The target is odorant binding protein 19 from Harmonia axyridis: MKIVLVILLVASVWTGSKGYTSDEWKDFMRNLEAECQKETGVEYAKVLKAKEDESIDKSDKLLLKFVYCVSKTAGFVDDETNLNRDTMKMHLQNFGVSDDDLTKSFQVCSKKTETDIQIQVALFYECFHRYLPLKMKNN

The starting binder is a nanobody, numbered sequentially along its chain: QVQLVESGGALVQPGGSLRLSCAASGFTVRDLLKRWYRQAPGKEREWVAGMLPKTTLPSYEDSVKGRFTISRDDARNTVYLQMNSLKPEDTAVYYCNVWYRRDYWGQGTQVTVSS

This is the structural model for those sequences.
């Protein structure tokens, strides 16, 4: 009892200023993706392939709905495909992404080129995943 | 109707502490993206802290890490910002924000840190 409490307090003190860990974020995103898989009916194999390719098949309607579901639920985009920079900062806190890297990525990736909302969000997903140097930090 | 009400802003000395509260009605804040912002005189509103949906995972702007802690009380549908080691630079109106298809804002609470 006391040992468990001391370990938790010490861990909180040492990591309290950094927020969540990368493992906690991965678990959160996995759960969010599972909810969106159920909502859209997309096949898991299609999601896994898109992650491996870092590319979204724009002819796959269920995959497009899935990417949109995840992006909206996580707070990355609004109903008008406006990107939320502050939300991006929150999600990327433990990935070794500086404020400068984030600003540069927005300058490159935030341009709207499509009128189809789901296609535009897929383009955002592809651009940010390719452009940002995603390094996990140990918390 | 959705409503966010901040409280707890006060005048404090440098090094002091305050706890801000944001009581919400009209939705369940646990499930939503929730954030604290602040706006100093003559500056743009800036993000301070946030909590990812459906978890207690907190994130912070670099200048407040180690000093501020975001938390929530699901039974009271309330979000908190514990602010320690306050500096004059922390002087601002603090706003509660939630994302639910769009941004919803509270009216703000004034925090003044002055020696």
């Amino acid at each position: 009892m006391k040992i468990v409490l001391v370990i938790l307090l010490v861990a909180s003190v040492w990591t309290g200023s950094k927020g969540y860990t990368s493992d906690e974020w991965k678990d959160f995103m996995r759960n969010l993706e599972a909810e969106c898989q159920k909502e859209t009916g997309v096949e898991y194999a299609k999601v896994l392939k898109a992650k491996e390719d870092e590319s979204i098949d724009k002819s796959d309607k269920l995959l497009l709905k899935f990417v949109y579901c995840v992006s909206k639920t996580a707070g990355f985009v609004d109903d008008e495909t406006n990107l939320n920079r502050d939300t991006m900062k929150m999600h990327l806190q433990n990935f070794g992404v500086s404020d400068d890297d984030l600003t540069k990525s927005f300058q490159v990736c935030s341009k709207k080129t499509e009128t189809d909302i789901q296609i535009q969000v897929a383009l955002f997903y592809e651009c940010f995943h390719r452009y940002l140097p995603l390094k996990m930090k140990n918390n | 109707q959705v409503q966010l009400v901040e409280s707890g802003g006060a005048l404090v000395q440098p090094g002091g502490s305050l706890r801000l509260s944001c009581a919400a009605s009209g939705f369940t804040v646990r499930d939503l993206l929730k954030r604290w912002y602040r706006q100093a005189p003559g500056k743009e509103r800036e993000w301070v802290a946030g909590m990812l949906p459906k978890t207690t995972l907190p994130s912070y702007e670099d200048s407040v890490k180690g000093r501020f802690t975001i938390s929530r009380d699901d039974a009271r549908n309330t979000v908190y910002l514990q602010m320690n080691s306050l500096k004059p630079e922390d002087t601002a109106v603090y706003y509660c924000n939630v994302w639910y298809r769009r941004d919803y804002w509270g009216q703000g609470t004034q925090v003044t840190v002055s020696s």

Every structure and binding outcome here is a computed prediction, and none has been measured.

Q: What does p.Leu52Glu do in the binder's CDR2?

A: It is predicted to destabilize the complex severely. Leu52 rests against target Tyr20, Phe28 and His91, whereas the mutant has no reliable pose. Burying a carboxylate among these rings is probably costly.

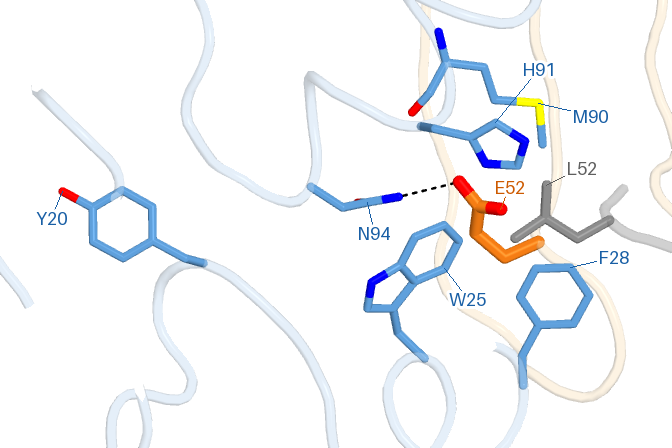
Position 52 in p.Leu52Glu near target Tyr20, Phe28 and His91, with the old side chain gray, the new orange and the target blue. Each close-up shows one of several predicted models, with close polar atoms joined by dashes; the discussion ignores those that don't recur across predictions.

Q: How does p.Gly50Ile + p.Leu52Val fare, also in CDR2?

A: Predicted binding is much weaker, with no dependable placement. Gly50 only grazes target Met90, so isoleucine may crowd that spot, while valine may fall short of the rings Leu52 reaches. Either could be responsible.

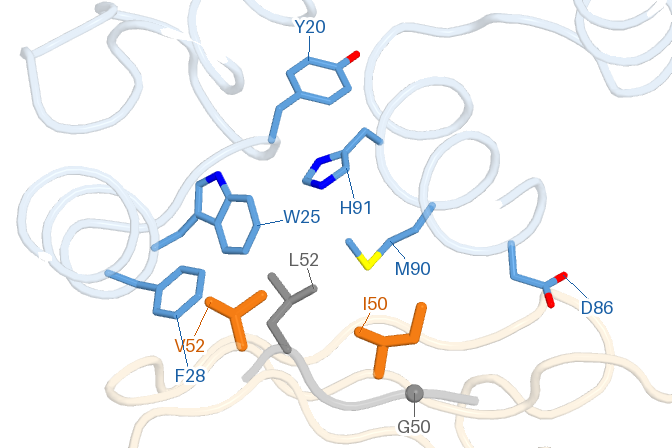
The changes p.Gly50Ile + p.Leu52Val beside target Tyr20, Phe28 and Met90.

Q: What about p.Pro58Thr + p.Trp99Gln, in CDR2 and CDR3?

A: The pair is predicted to be beneficial and becomes the reference. Position 58 trades contacts with target Gly19 and Tyr20 for a brush with Gln93. Position 99 leaves target Asp78 and skims Lys72, Gly75 and Val77. The binder shifts, bringing its Thr55 and Thr56 against target Glu24, which may explain more than either new side chain does.

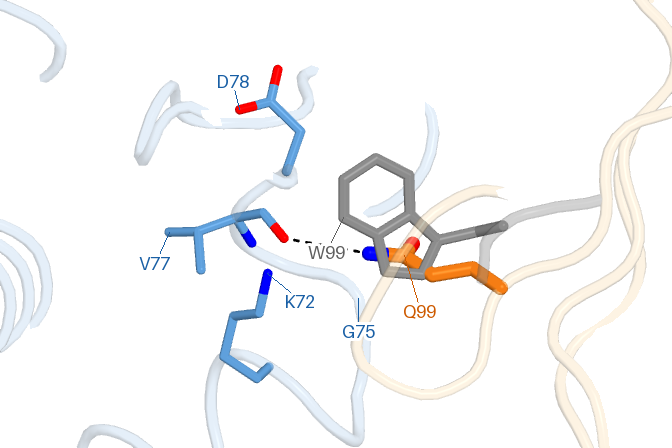
The change p.Trp99Gln with target Lys72, Gly75, Val77 and Asp78.

Q: What follows from p.Arg35Tyr + p.Arg101Asp, in CDR1 and CDR3?

A: This is predicted to be highly deleterious, and no pose is trustworthy. In the reference, Arg35 hydrogen-bonds to target Thr87, and Arg101 forms salt bridges with target Glu35 and Glu39. Aspartate could repel those acids, or tyrosine could fit poorly.

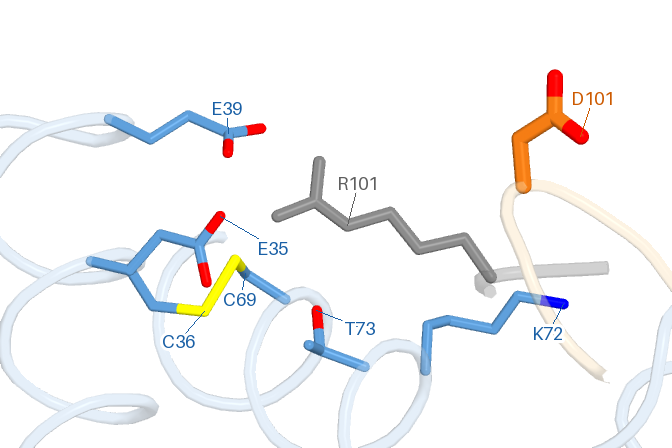
The change p.Arg101Asp overlaid near target Glu35, Glu39 and Lys72.

Q: And p.Leu57Phe + p.Arg101Lys, in CDR2 and CDR3?

A: The mutant is predicted to destabilize the complex greatly. Leu57 nestles against target Thr21, Glu24 and Trp25, but phenylalanine makes only glancing contacts. Lys101 loses the salt bridges and merely brushes target Asp79. Keeping hydrophobicity and charge seems insufficient when the shapes differ.

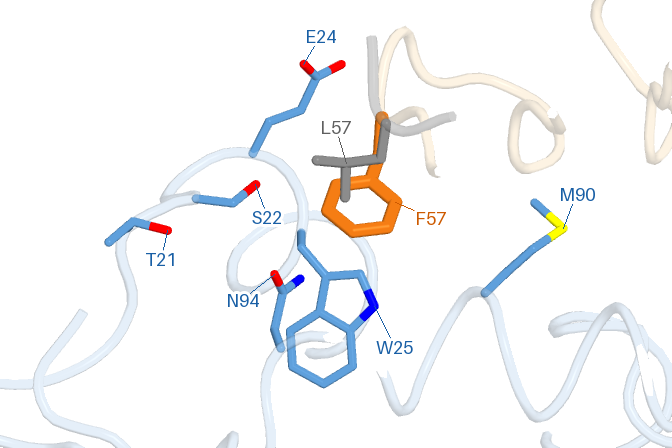
The change p.Leu57Phe near target Thr21, Glu24 and Trp25.

Q: What does p.Thr56Ser + p.Leu57Ile do to CDR2?

A: It is predicted to be neutral, so the reference stays. Serine retains a hydroxyl and the hydrogen bonds to target Glu24, and isoleucine covers target Thr21, Glu24 and Trp25 as leucine does.

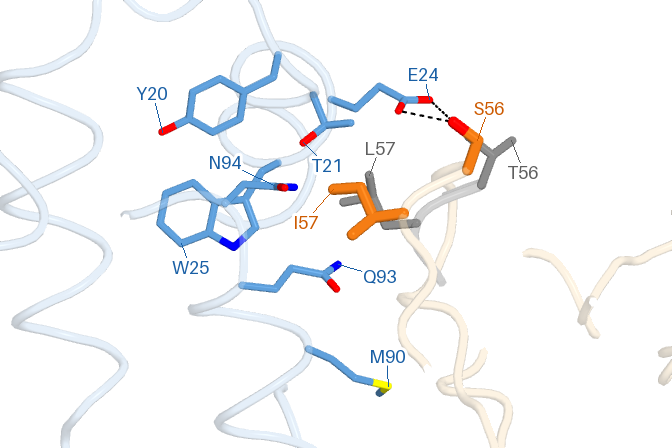
The changes p.Thr56Ser + p.Leu57Ile beside target Thr21, Glu24 and Trp25.

Q: What happens with p.Lys34Val + p.Leu57Ile, in CDR1 and CDR2?

A: Predicted binding is weaker. Neither residue at 34 steadily touches the target, and Ile57 keeps target Glu24 and Trp25 but loses Thr21. In the framework, Tyr37 loses its hydrogen bond to target Asp86, and Lys65 approaches the like-charged target Lys89.

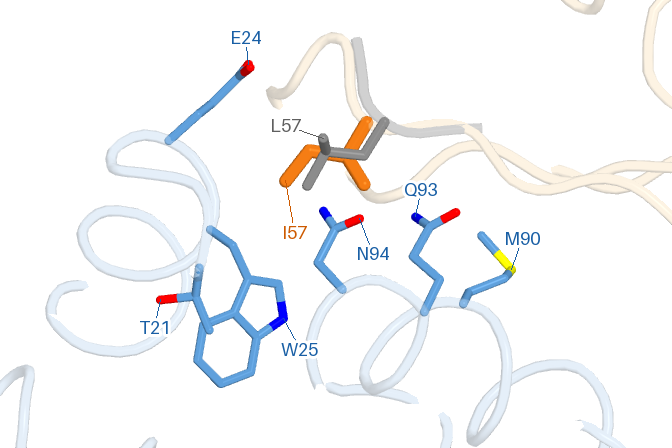
The change p.Leu57Ile among target Thr21, Glu24 and Trp25.

Q: How does CDR2 take p.Thr55Lys?

A: The change is predicted to be very harmful. Thr55 fits against target Glu24 and Phe28, and with lysine no convincing pose emerges. A long, charged side chain may not fit there, even with an acid nearby.

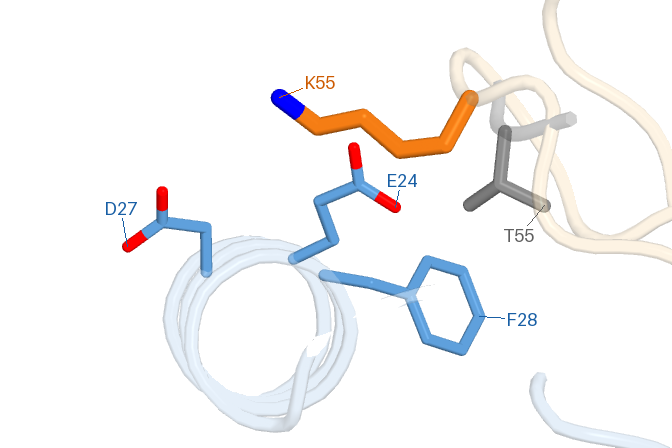
The change p.Thr55Lys near target Glu24, Asp27 and Phe28.

Q: What does p.Leu57Ile do alone?

A: It is predicted to be harmless, without displacing the reference. Isoleucine again holds target Glu24 and Trp25 while losing Thr21. This points to p.Lys34Val in the earlier pair, perhaps acting indirectly through the binder's own structure.

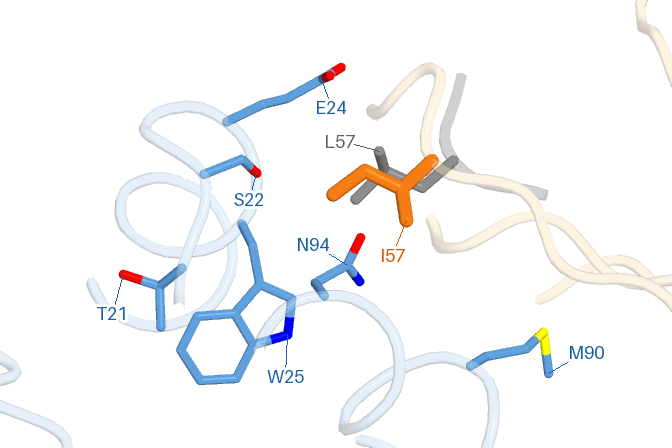
The single change p.Leu57Ile with target Thr21, Glu24 and Trp25.

Q: What comes of p.Arg101Val in CDR3?

A: It is predicted to destabilize the complex. Valine cannot reproduce arginine's salt bridges or its hydrogen bonds to target Lys72 and Thr73, and only grazes Lys72 and Asp79. The binder moves, losing the Thr55 and Thr56 contacts with target Glu24. A new salt bridge from binder Lys54 to target Glu35 apparently fails to compensate.

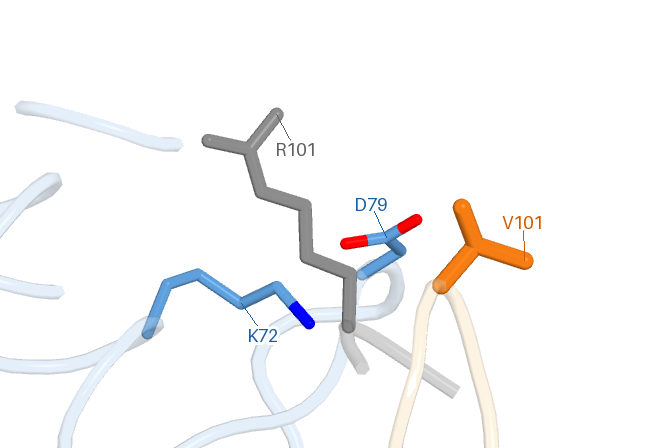
The change p.Arg101Val overlaid beside target Lys72 and Asp79.

Q: Where does p.Pro53Ser + p.Gln99Arg lead, in CDR2 and CDR3?

A: Predicted binding is far weaker, and the binder finds no reliable position. Serine removes the proline ring lying on target Phe28, while arginine adds bulk and charge near target Lys72. Their effects cannot be separated.

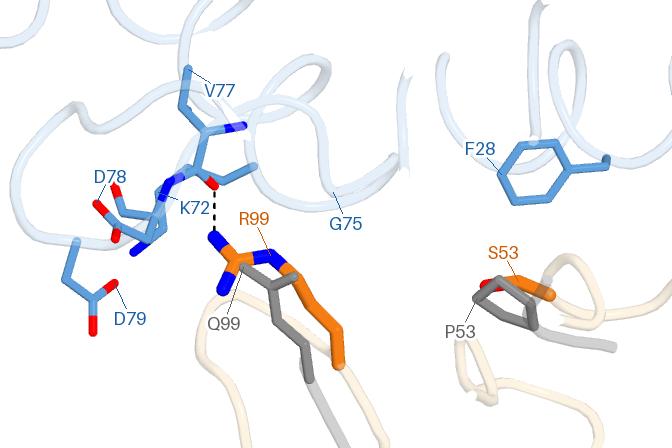
The changes p.Pro53Ser + p.Gln99Arg with target Phe28, Lys72 and Val77.

Q: What is the effect of p.Lys54Asn + p.Leu57Gly in CDR2?

A: The pair is predicted to be deleterious. Position 54 swaps a faint contact with target Glu24 for one with Asn31. Glycine gives up leucine's packing, offering only a backbone hydrogen bond to target Glu24. The pose shifts, and binder Leu33, Tyr37 and Leu52 lose contacts too. The missing hydrophobic side chain is a plausible cause.

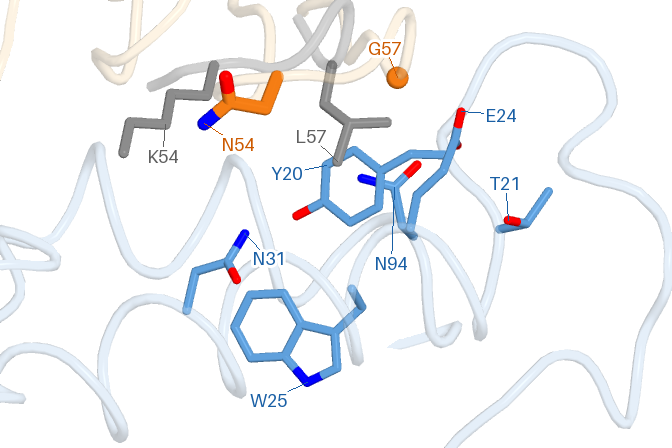
The changes p.Lys54Asn + p.Leu57Gly near target Glu24, Trp25 and Asn31.

Q: How about p.Thr56Glu + p.Ser59Glu, both in CDR2?

A: This mutant is predicted to be strongly harmful. Glu56 loses threonine's hydrogen bonds to target Glu24, possibly through charge repulsion. Glu59 lies against target Tyr20 and Gln93, without serine's Met90 contact or hydrogen bond to Gln93. As the binder shifts, its Leu57 also leaves target Trp25.

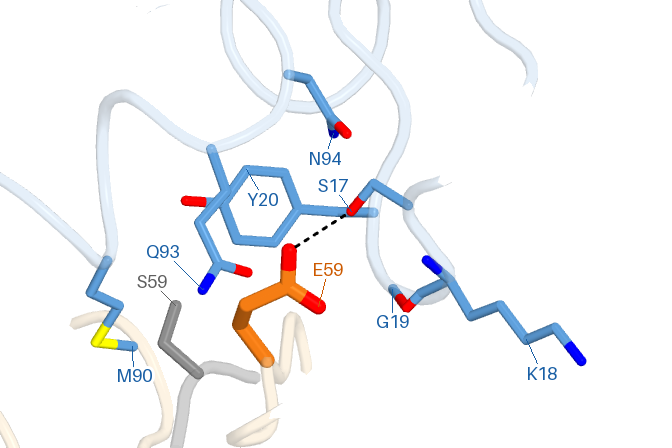
The change p.Ser59Glu near target Tyr20, Met90 and Gln93.

Q: What does p.Leu33Ile + p.Arg101Gly bring to CDR1 and CDR3?

A: It is predicted to stabilize the complex and becomes the reference. Ile33 keeps target Thr87 and Met90 and adds Ala74. Gly101 exchanges arginine's contacts for a backbone-to-backbone hydrogen bond with target Asp79. In the shifted pose, binder Thr55 and Thr56 leave target Glu24, while binder Lys54 pairs with target Glu35. Arginine is thus dispensable here, and glycine may allow a backbone fit that valine does not, though Ile33 could account for the gain.

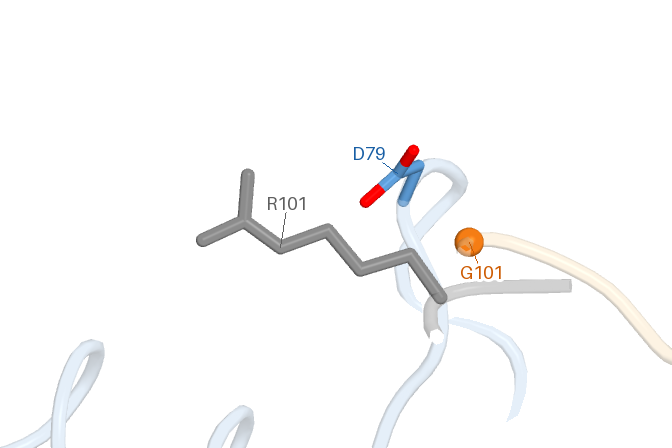
The change p.Arg101Gly overlaid beside target Asp79.

Q: What does p.Thr55Pro do in CDR2?

A: Predicted binding is drastically weaker. Thr55 leans on target Phe28, but proline yields no credible pose. Its ring restricts the backbone and removes an amide hydrogen, which may distort the loop.

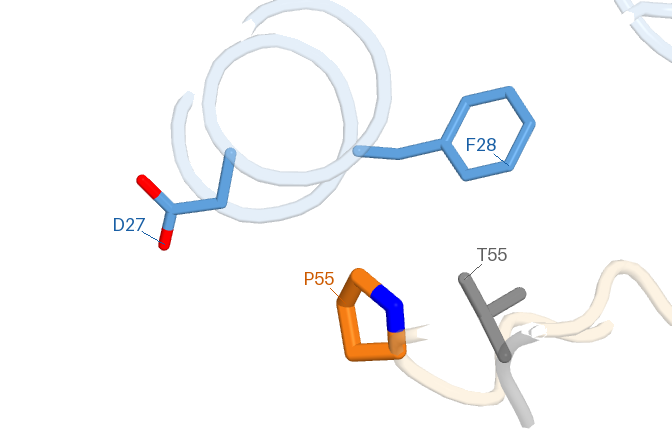
The change p.Thr55Pro near target Asp27 and Phe28.

Q: And p.Pro53Asn, in the same loop?

A: It is predicted to be neutral and is not kept. Packing against target Phe28 and Ala74 gives way to a hydrogen bond with the target Thr73 backbone, and binder Gln99 gains contacts with target Gly75 and Thr87. The polar gains seem to offset the lost packing.

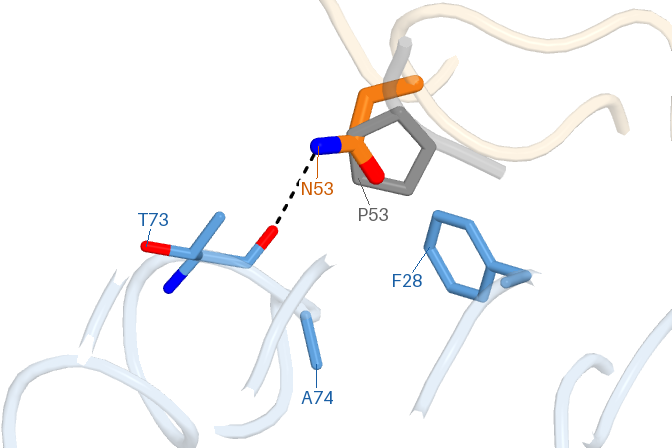
The change p.Pro53Asn among target Phe28, Thr73 and Ala74.

Q: How does p.Thr55Ser fare in CDR2?

A: It is predicted to be helpful and becomes the reference. Serine still touches target Phe28, and neighboring Lys54 gains target Thr73, although a backbone hydrogen bond between binder Gly66 and target Ser17 is lost. Dropping a methyl group may let the loop settle closer, consistent with lysine's poor fit.

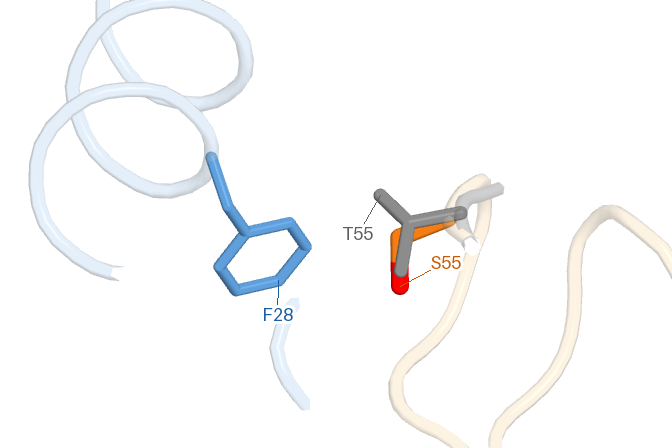
The change p.Thr55Ser beside target Phe28.

Q: What happens with p.Leu52Asp + p.Leu57Pro in CDR2?

A: The pair is predicted to be severely deleterious, leaving no dependable pose. Both leucines cover target Tyr20 and Phe28, with Leu52 also reaching Met90 and His91, and Leu57 reaching Glu24 and Trp25. Aspartate probably suffers as glutamate does at 52, and proline may also strain the loop.

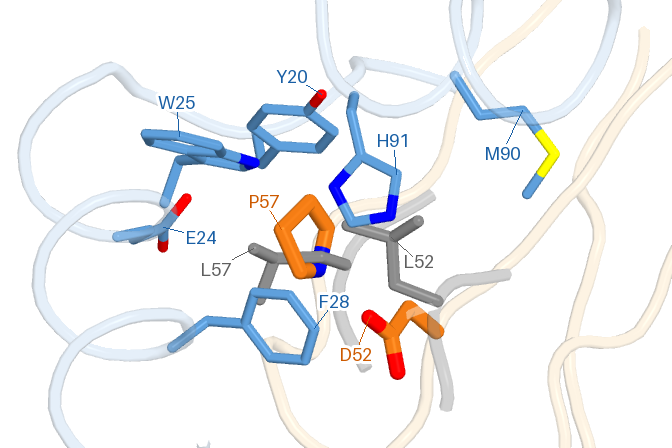
The changes p.Leu52Asp + p.Leu57Pro overlaid near target Tyr20, Trp25, Phe28 and His91.

The best design carries p.Leu33Ile + p.Thr55Ser + p.Pro58Thr + p.Trp99Gln + p.Arg101Gly, and its predicted binding is far stronger than the starting binder's: QVQLVESGGALVQPGGSLRLSCAASGFTVRDLIKRWYRQAPGKEREWVAGMLPKSTLTSYEDSVKGRFTISRDDARNTVYLQMNSLKPEDTAVYYCNVQYGRDYWGQGTQVTVSS

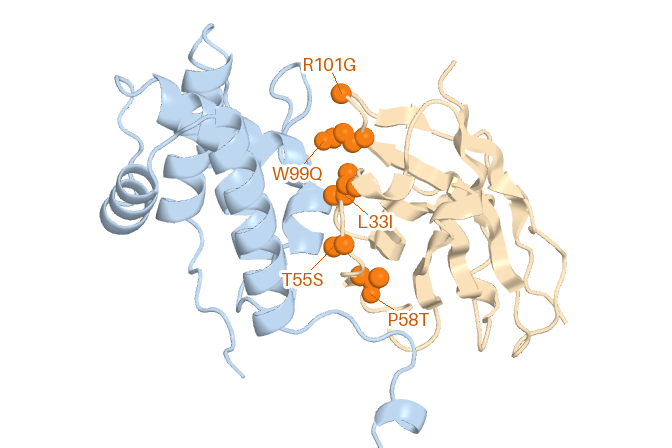
The whole final complex, with the target pale blue, the binder pale orange and the changed side chains as orange spheres.

For this target, the predictions favor aliphatic side chains over Tyr20, Trp25, Phe28, Met90 and His91: leucine at binder position 52, and leucine or isoleucine at 57. Position 55 does best with a small serine, while 53 accepts proline or asparagine.

Around that core, the favored model has binder Ile33 on target Thr87 and Met90, binder Arg35 hydrogen-bonded to target Asn84 and Thr87, framework Tyr37 and Trp47 on target Asp86, and binder Lys54 paired with target Glu35. In CDR3, Gln99 and Gly101 hydrogen-bond to the backbone of the target's Gly75 to Asp79 loop, though neither change is tested alone.

The predictions disfavor acids at 52, lysine or proline at 55 and valine at 101. Less certainly, because the evidence comes from pairs, they discourage valine at 34, acids at 56 and 59, and phenylalanine, glycine or proline at 57.